Engineer: The target is the Cthe-2314-like HEPN domain-containing protein from Alphaproteobacteria.

Target sequence: MTPGATTEPFDDLLVLIGRLTYVWTNTESLLIHLIAGLSRTDKETATVIFLTLNTTRARVDLVERLAKLDRTPDAERKRVLDLTHEFSKLAALRNHYAHSIYSFDEEKGEVRTIMMRIADRKQDIRVGKTRAIDAEAIAEIEDNIARIASLNMRFWGIIRAFSYPV

Starting minibinder: GLTLREIYILYGQMALAKFKAIVDEYAGNGLNLSDEEVEERFEQAVREAKAVREKLLAEYKAEQ

Predicted complex (target, then binder):
Amino acid sequence: MTPGATTEPFDDLLVLIGRLTYVWTNTESLLIHLIAGLSRTDKETATVIFLTLNTTRARVDLVERLAKLDRTPDAERKRVLDLTHEFSKLAALRNHYAHSIYSFDEEKGEVRTIMMRIADRKQDIRVGKTRAIDAEAIAEIEDNIARIASLNMRFWGIIRAFSYPV
Amino acid sequence: GLTLREIYILYGQMALAKFKAIVDEYAGNGLNLSDEEVEERFEQAVREAKAVREKLLAEYKAEQ
Repeated sequence: MTPGATTEPFDDLLVLIGRLTYVWTNTESLLIHLIAGLSRTDKETATVIFLTLNTTRARVDLVERLAKLDRTPDAERKRVLDLTHEFSKLAALRNHYAHSIYSFDEEKGEVRTIMMRIADRKQDIRVGKTRAIDAEAIAEIEDNIARIASLNMRFWGIIRAFSYPV
Repeated sequence: GLTLREIYILYGQMALAKFKAIVDEYAGNGLNLSDEEVEERFEQAVREAKAVREKLLAEYKAEQ
């Protein structure tokens, strides 16, 4: 049957992954405002630039290079670079969970949630180790969400402080 | 038919696909949702995927 205890943690995990994905995407899109402000252009142009770059790394690189131009005031540069440094660390953490796969243990007739890592190697791809989702994994995801949400607020603080286009 | 394993994998995948749709519609378009609106939409997505899972489980049991 479908025991509530064994499926309830899986349902909760799915919602957490959704929240992680949402807060990440919402926060990454705020780079558009930084591009617009630092490059002294408008939001529409910055959106085209942002969408043309295909990776988070490229988008962050652009923002950091714009912040390092001589014309950028020192206080503004420092706040932007502190922000992008933290953002880059959280990107690595988010990627870990974005590539996980979940499964069911048919032998015991119960739901198990297994996180797997994919190791990309020169000539093959190896699926990483499988583990049951436990309280430690849940707490780690919740911590990531909280850190990204805090960073989102710092993004908006910078956007408002320097009047970047919205 | 689908095995139990396939049913639960499908359930998770359906929920994640619905999450992507919510993210693309709102966060991807620069639309802001309140914390309550975000939580409700993701919870509703899980409820919808779970309803499909329940139908598949019923079919699975009937085929035993």

Analyst: Every structure and every change in binding described here is computed, not measured.

Engineer: Binder Ala15 touches target Leu14, and binder Val23 meets target Thr21, Tyr22 and Thr25. Does p.Ala15Ile + p.Val23Tyr improve binding?

Analyst: No, a large regression is predicted. No reliable pose emerges, perhaps because these sites lack room for larger side chains.

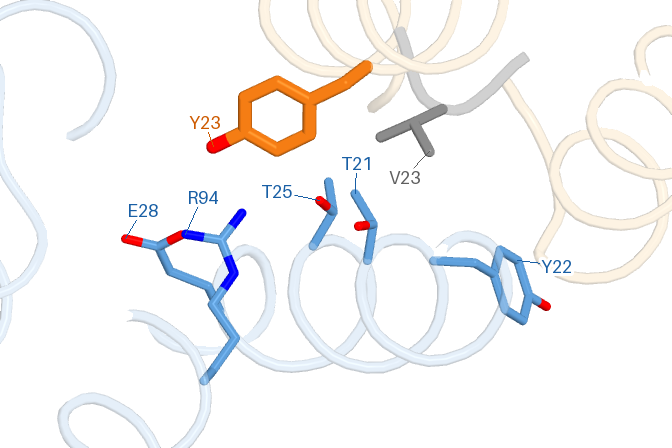
Binder p.Val23Tyr near target Thr21, Tyr22 and Thr25, with the old side chain gray, the new orange and target residues blue. Here and below, any dashes link polar atoms that lie close in one sampled model; the description keeps to bonds found in a majority of the models.

Engineer: Is p.Ala15Phe + p.Glu39Asp worth it? The alanine rests on target Leu14; the glutamate has no steady contact.

Analyst: Probably not; binding is predicted to fall. The pose is uncertain, but a second loss with bulk at binder position 15 suggests crowding.

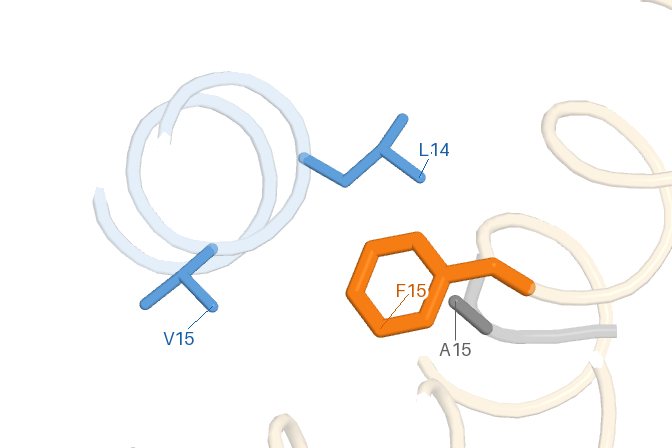
Binder p.Ala15Phe near target Leu14 and Val15.

Engineer: If the parent acquires p.Leu16Val + p.Val46Arg, where does binding move? The leucine contacts target Ile17, the valine target Asp11 and Val15.

Analyst: Downward, the predictions say, with no dependable pose. Arginine may fit poorly where valine packs, though shortening the leucine could also matter.

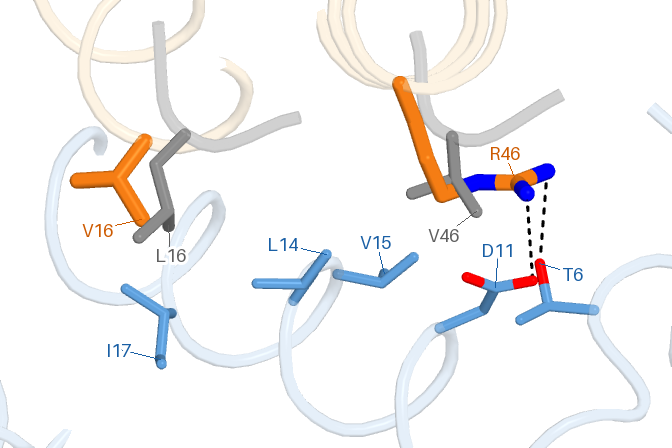
Binder p.Leu16Val + p.Val46Arg near target Asp11, Val15 and Ile17.

Engineer: Predict the consequence of p.Tyr26Ile + p.Phe42Asp. The tyrosine grazes target Tyr22; the phenylalanine covers target Gly18, Arg19 and Tyr22.

Analyst: Weaker engagement is expected. The binder has no clear placement; burying aspartate's charge could be costly.

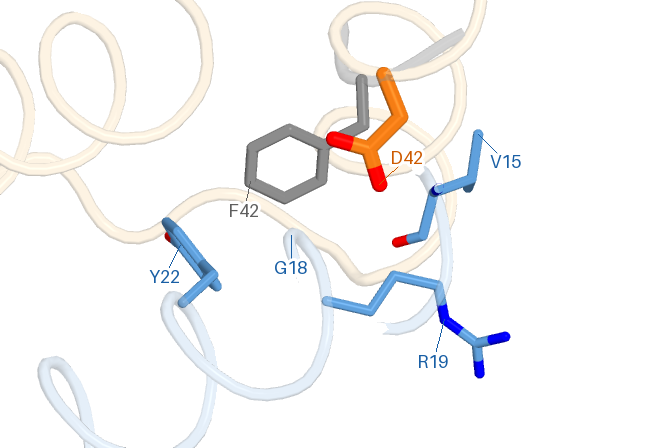
Binder p.Phe42Asp, overlaid on the parent's pose, near target Gly18, Arg19 and Tyr22.

Engineer: Is p.Arg5Trp + p.Phe42Asp an improvement? It replaces that same phenylalanine and an arginine that brushes target Ser103.

Analyst: No, predicted binding drops sharply, again without a reliable pose. The shared aspartate is suspect, though never tested alone.

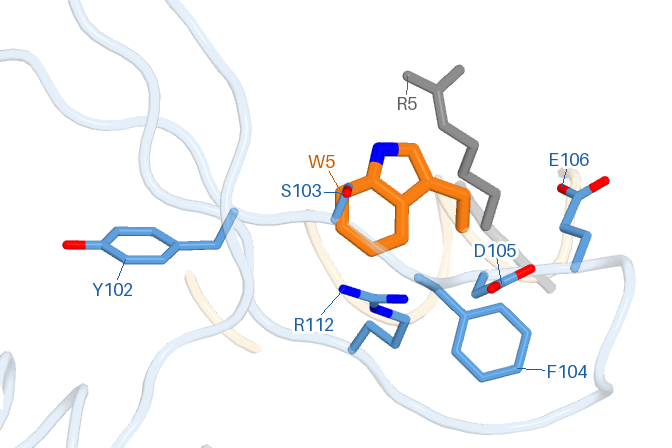
Binder p.Arg5Trp, overlaid on the parent's pose, near target Ser103, Phe104 and Arg112.

Engineer: Is p.Arg5Glu + p.Lys61Arg worthwhile? Binder Arg5 skims target Ser103, while the lysine has no steady partner.

Analyst: Probably, yes. A large gain is predicted, and this variant becomes the parent. The glutamate lightly touches target Ser103 and Ile114, and the new arginine just reaches target Glu106. Binder Tyr26 gains packing on target Tyr22 as binder Leu33 loses it, and the binder's Gly28 backbone hydrogen-bonds to target Asn26. Better charge matching may contribute, but such light contacts hardly explain the gain.

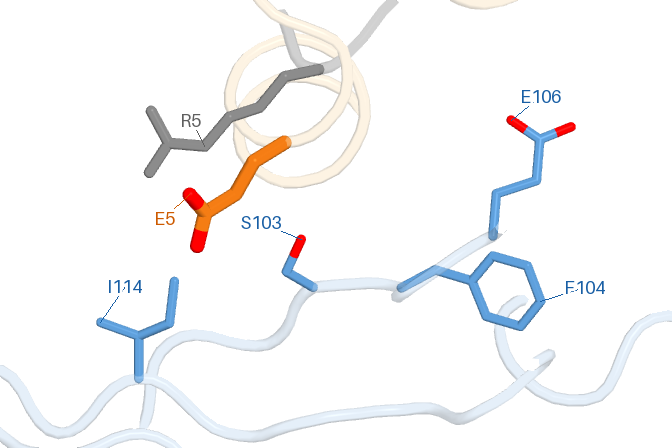
Binder p.Arg5Glu near target Ser103 and Ile114.

Engineer: Which way would p.Ala27Ile + p.Leu33Tyr move binding? In the binder's loop, the alanine meets target Tyr22 and Thr25, and the leucine's backbone hydrogen-bonds to that tyrosine.

Analyst: Downward, by prediction. Isoleucine keeps only target Thr25, the new tyrosine grazes target Tyr22, and binder Gly28 loses its hydrogen bond. Bulk may unseat the loop.

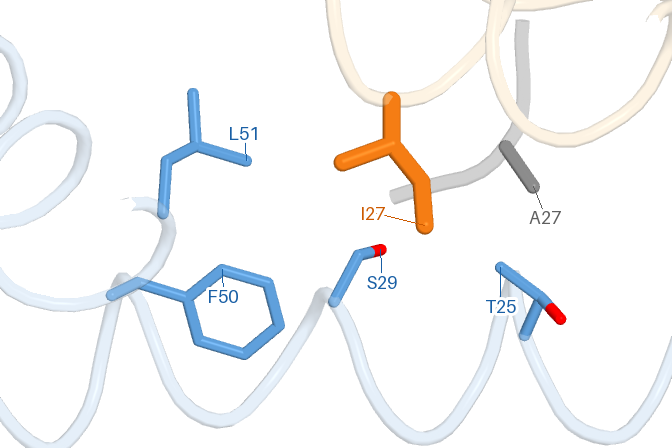
Binder p.Ala27Ile near target Thr25 and Ser29, with the parent overlaid on the new pose.

Engineer: Predict the effect of p.Glu5Asp + p.Gly12Lys. The glutamate brushes target Ser103 and Ile114, the glycine target Phe10 and Leu14.

Analyst: Much weaker engagement is expected. Aspartate loses contact, lysine presses on target Phe10, and the pose shifts, separating binder Tyr8 from target Phe10 and Phe104. Glycine probably lets the first helix sit close.

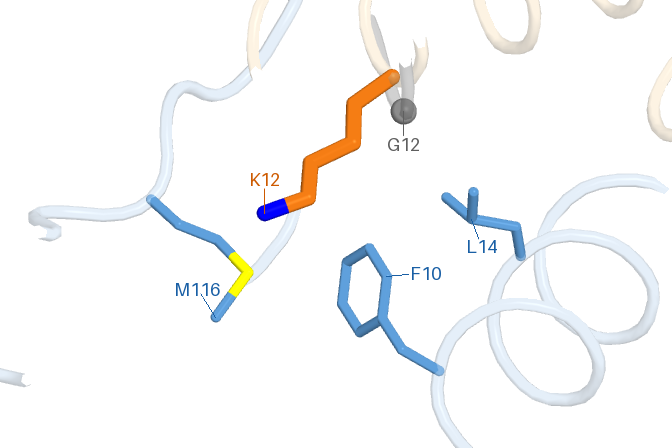
Binder p.Gly12Lys near target Phe10 and Leu14.

Engineer: Does p.Phe19Ala + p.Glu43Lys improve binding? The phenylalanine lies against target Leu14, Val15 and Gly18; the glutamate makes no lasting contact.

Analyst: Yes, an improvement is predicted, making this the parent. Alanine only skims target Gly18, while the lysine and binder Phe42 reach target Val15. Binder Tyr8 hydrogen-bonds to target Glu106, although binder Tyr26 and Gly28 lose contacts. Removing the ring may let the helices settle better.

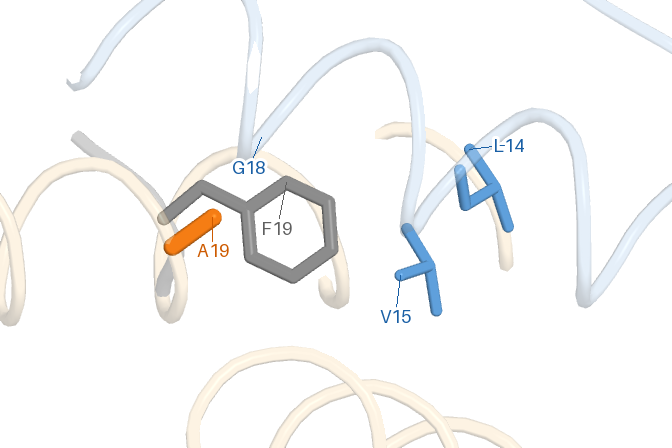
Binder p.Phe19Ala near target Leu14, Val15 and Gly18.

Engineer: Is p.Leu16Phe + p.Val38Arg worth it? The leucine contacts target Leu14, Ile17 and Tyr102, the valine target Tyr22.

Analyst: Probably not; binding is predicted to fall steeply. Both positions keep their partners, but binder Phe42 leaves target Val15, and binder Arg61 loses a salt bridge to target Glu106. The larger residues may wedge the surfaces apart.

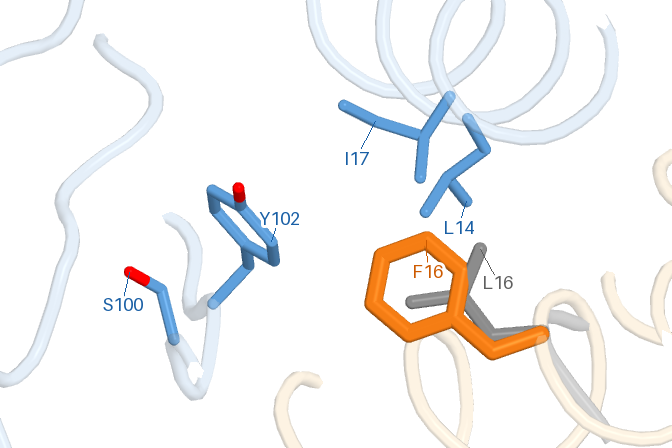
Binder p.Leu16Phe near target Leu14, Ile17 and Tyr102.

Engineer: Where would p.Leu4Glu + p.Phe42Ser take binding? The leucine touches target Glu106; the phenylalanine spans target Val15, Gly18, Arg19 and Tyr22.

Analyst: Far downward, in the predictions. The new glutamate sits near target Glu106, probably repelling it. Serine hydrogen-bonds to the target's Arg19 backbone but loses target Tyr22, plausibly a poor exchange for hydrophobic packing.

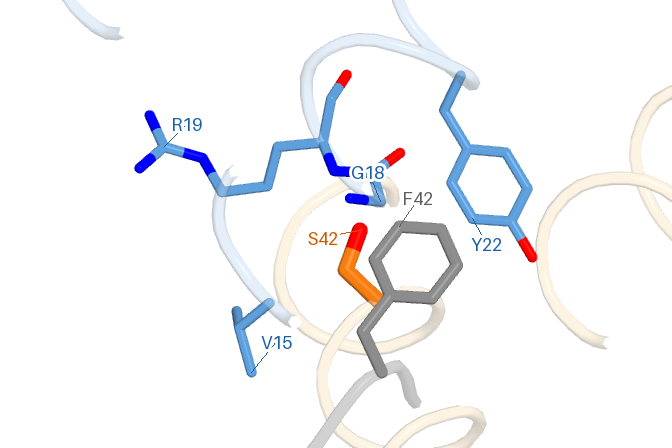
Binder p.Phe42Ser near target Val15, Gly18, Arg19 and Tyr22.

Engineer: Predict the consequence of p.Gln13Val + p.Phe42Leu. The glutamine grazes target Ile101, and the phenylalanine covers that same patch.

Analyst: Stronger engagement is expected, and both substitutions carry forward. Valine has no steady contact, leucine retains target Gly18 and Arg19, and binder Tyr26 and Gly28 regain their contacts. A smaller hydrophobic side chain may let the loop close in, though valine could contribute indirectly.

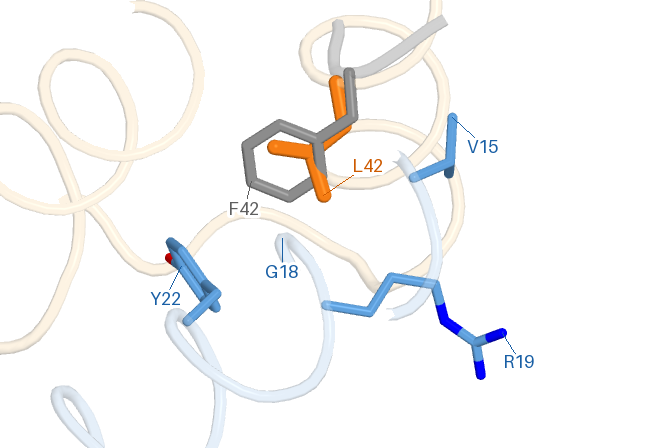
Binder p.Phe42Leu near target Gly18, Arg19 and Tyr22.

Engineer: Is p.Leu33Ala + p.Arg61His an improvement? The leucine skims target Tyr22; the arginine pairs with target Glu106.

Analyst: No, a predicted regression. Alanine keeps the light touch, but histidine, shorter and mostly neutral, loses the salt bridge, and binder Ala27 loses packing. New bridges to target Glu8 apparently cannot compensate.

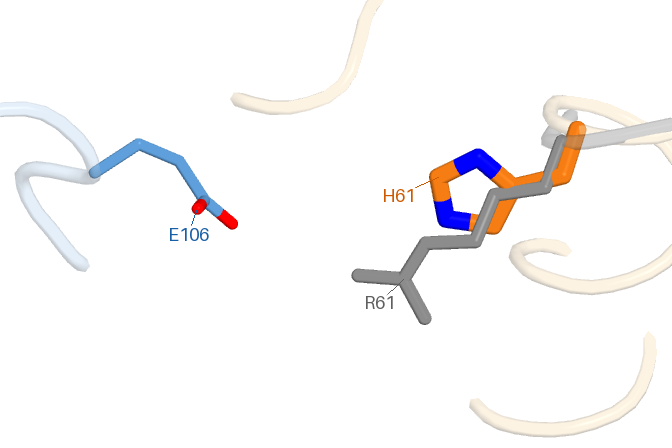
Binder p.Arg61His near target Glu106.

Engineer: Is p.Glu39Lys + p.Leu42Pro worthwhile? The glutamate brushes target Val15 and Arg19; the leucine rests on target Gly18 and Arg19.

Analyst: Probably not; predicted binding declines. Lysine grazes target Arg19, and proline adds target Val15 and Tyr22, but binder Tyr26 and Ala27 lose their packing on that tyrosine. Proline, lacking a backbone hydrogen-bond donor, may distort the second helix.

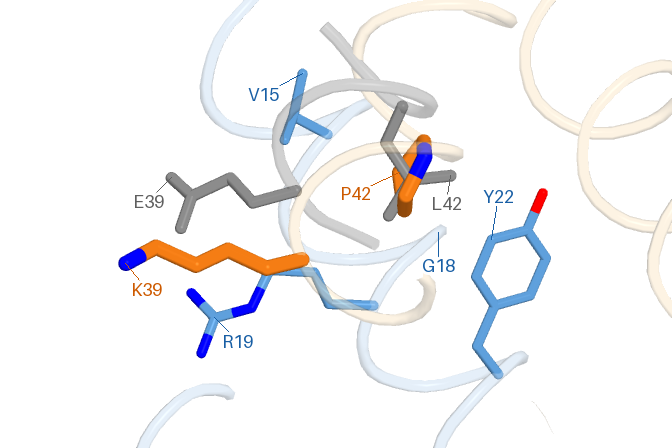
Binder p.Glu39Lys + p.Leu42Pro near target Val15, Arg19 and Tyr22.

Engineer: With p.Leu4Lys + p.Tyr26Gln, which way does binding move? The leucine contacts target Glu106, the tyrosine target Tyr22.

Analyst: Downward, as modelled. Lysine forms a salt bridge with target Glu106, but glutamine scarcely reaches target Tyr22, and binder Ala27 loses packing. The lost aromatic contact may outweigh the charge pair.

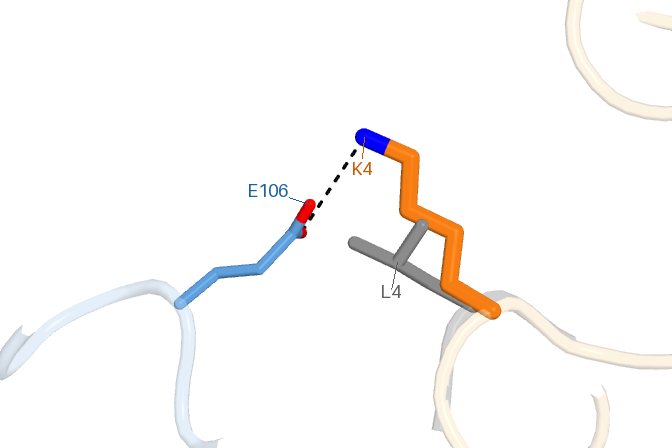
Binder p.Leu4Lys near target Glu106.

Engineer: Predict the effect of p.Tyr8Ala + p.Ile9Val. The tyrosine contacts target Thr7, Phe10 and Phe104 and hydrogen-bonds to target Glu106; the isoleucine meets target Ser103.

Analyst: Weaker engagement is expected. Alanine retains only target Phe104, and valine merely brushes the target's strand from Ile101 to Ser103. The smaller residues probably leave this site underfilled.

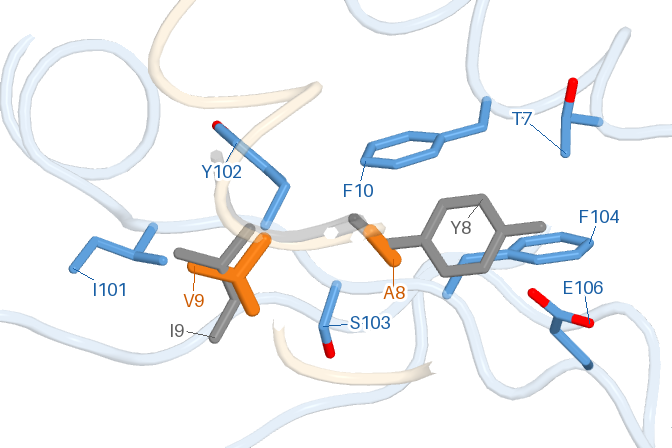
Binder p.Tyr8Ala + p.Ile9Val near target Phe10, Ser103 and Phe104.

Engineer: Does p.Tyr8Arg + p.Ala27Arg improve binding? It replaces that same tyrosine and an alanine nestled against target Tyr22, Thr25 and Asn26.

Analyst: No, a large regression is predicted. Binder Arg8 keeps target Phe104 and bridges to target Asp105 and Glu107, but abandons target Phe10. Binder Arg27 pairs with target Glu28 yet approaches the like-charged target Arg59. Lost packing and repulsion may outweigh the salt bridges.

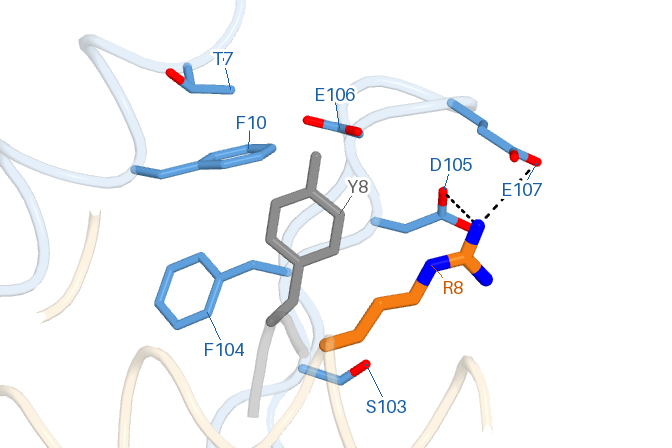
Binder p.Tyr8Arg near target Phe10, Phe104, Asp105 and Glu107.

Engineer: Which variant ranks highest overall?

Analyst: The one carrying p.Arg5Glu + p.Gln13Val + p.Phe19Ala + p.Phe42Leu + p.Glu43Lys + p.Lys61Arg. It is predicted to bind far better than the start, with a confidently modelled interface.

Its sequence: GLTLEEIYILYGVMALAKAKAIVDEYAGNGLNLSDEEVEERLKQAVREAKAVREKLLAEYRAEQ

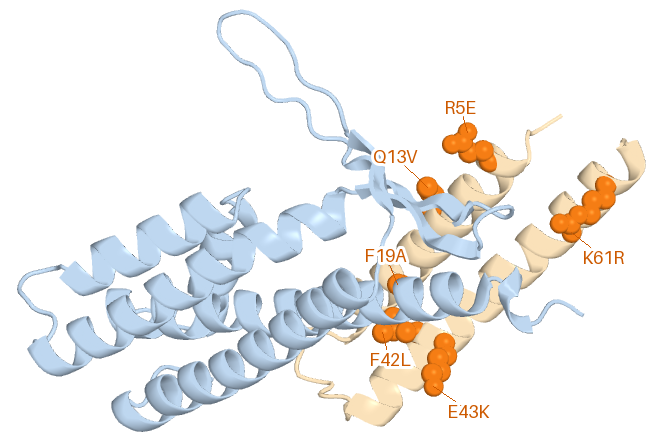
The whole complex, with the target pale blue, the binder pale orange and side chains differing from the start as orange spheres.

Engineer: What does this target want from a binder?

Analyst: The substitutions come in pairs, so individual preferences are inferences. On the binder's first helix, the predictions favor aromatic Tyr8 against target Phe10 and Phe104, and Tyr26 against target Tyr22. Between them, binder positions 12, 15 and 19 suit small residues, and 16 and 23 modest aliphatic ones. A compact loop at binder Ala27 and Gly28 meets target Asn26.

On the second helix, they favor aliphatic residues at binder positions 38, 42 and 46, with binder Lys43 packing on target Val15. Binder Lys50 and Arg53 pair with target Asp11, and binder Arg61 with target Glu106.

They disfavor added bulk at the close-fitting sites, aspartate, serine or proline at binder position 42, like charges side by side, and trading aromatic packing for extra salt bridges.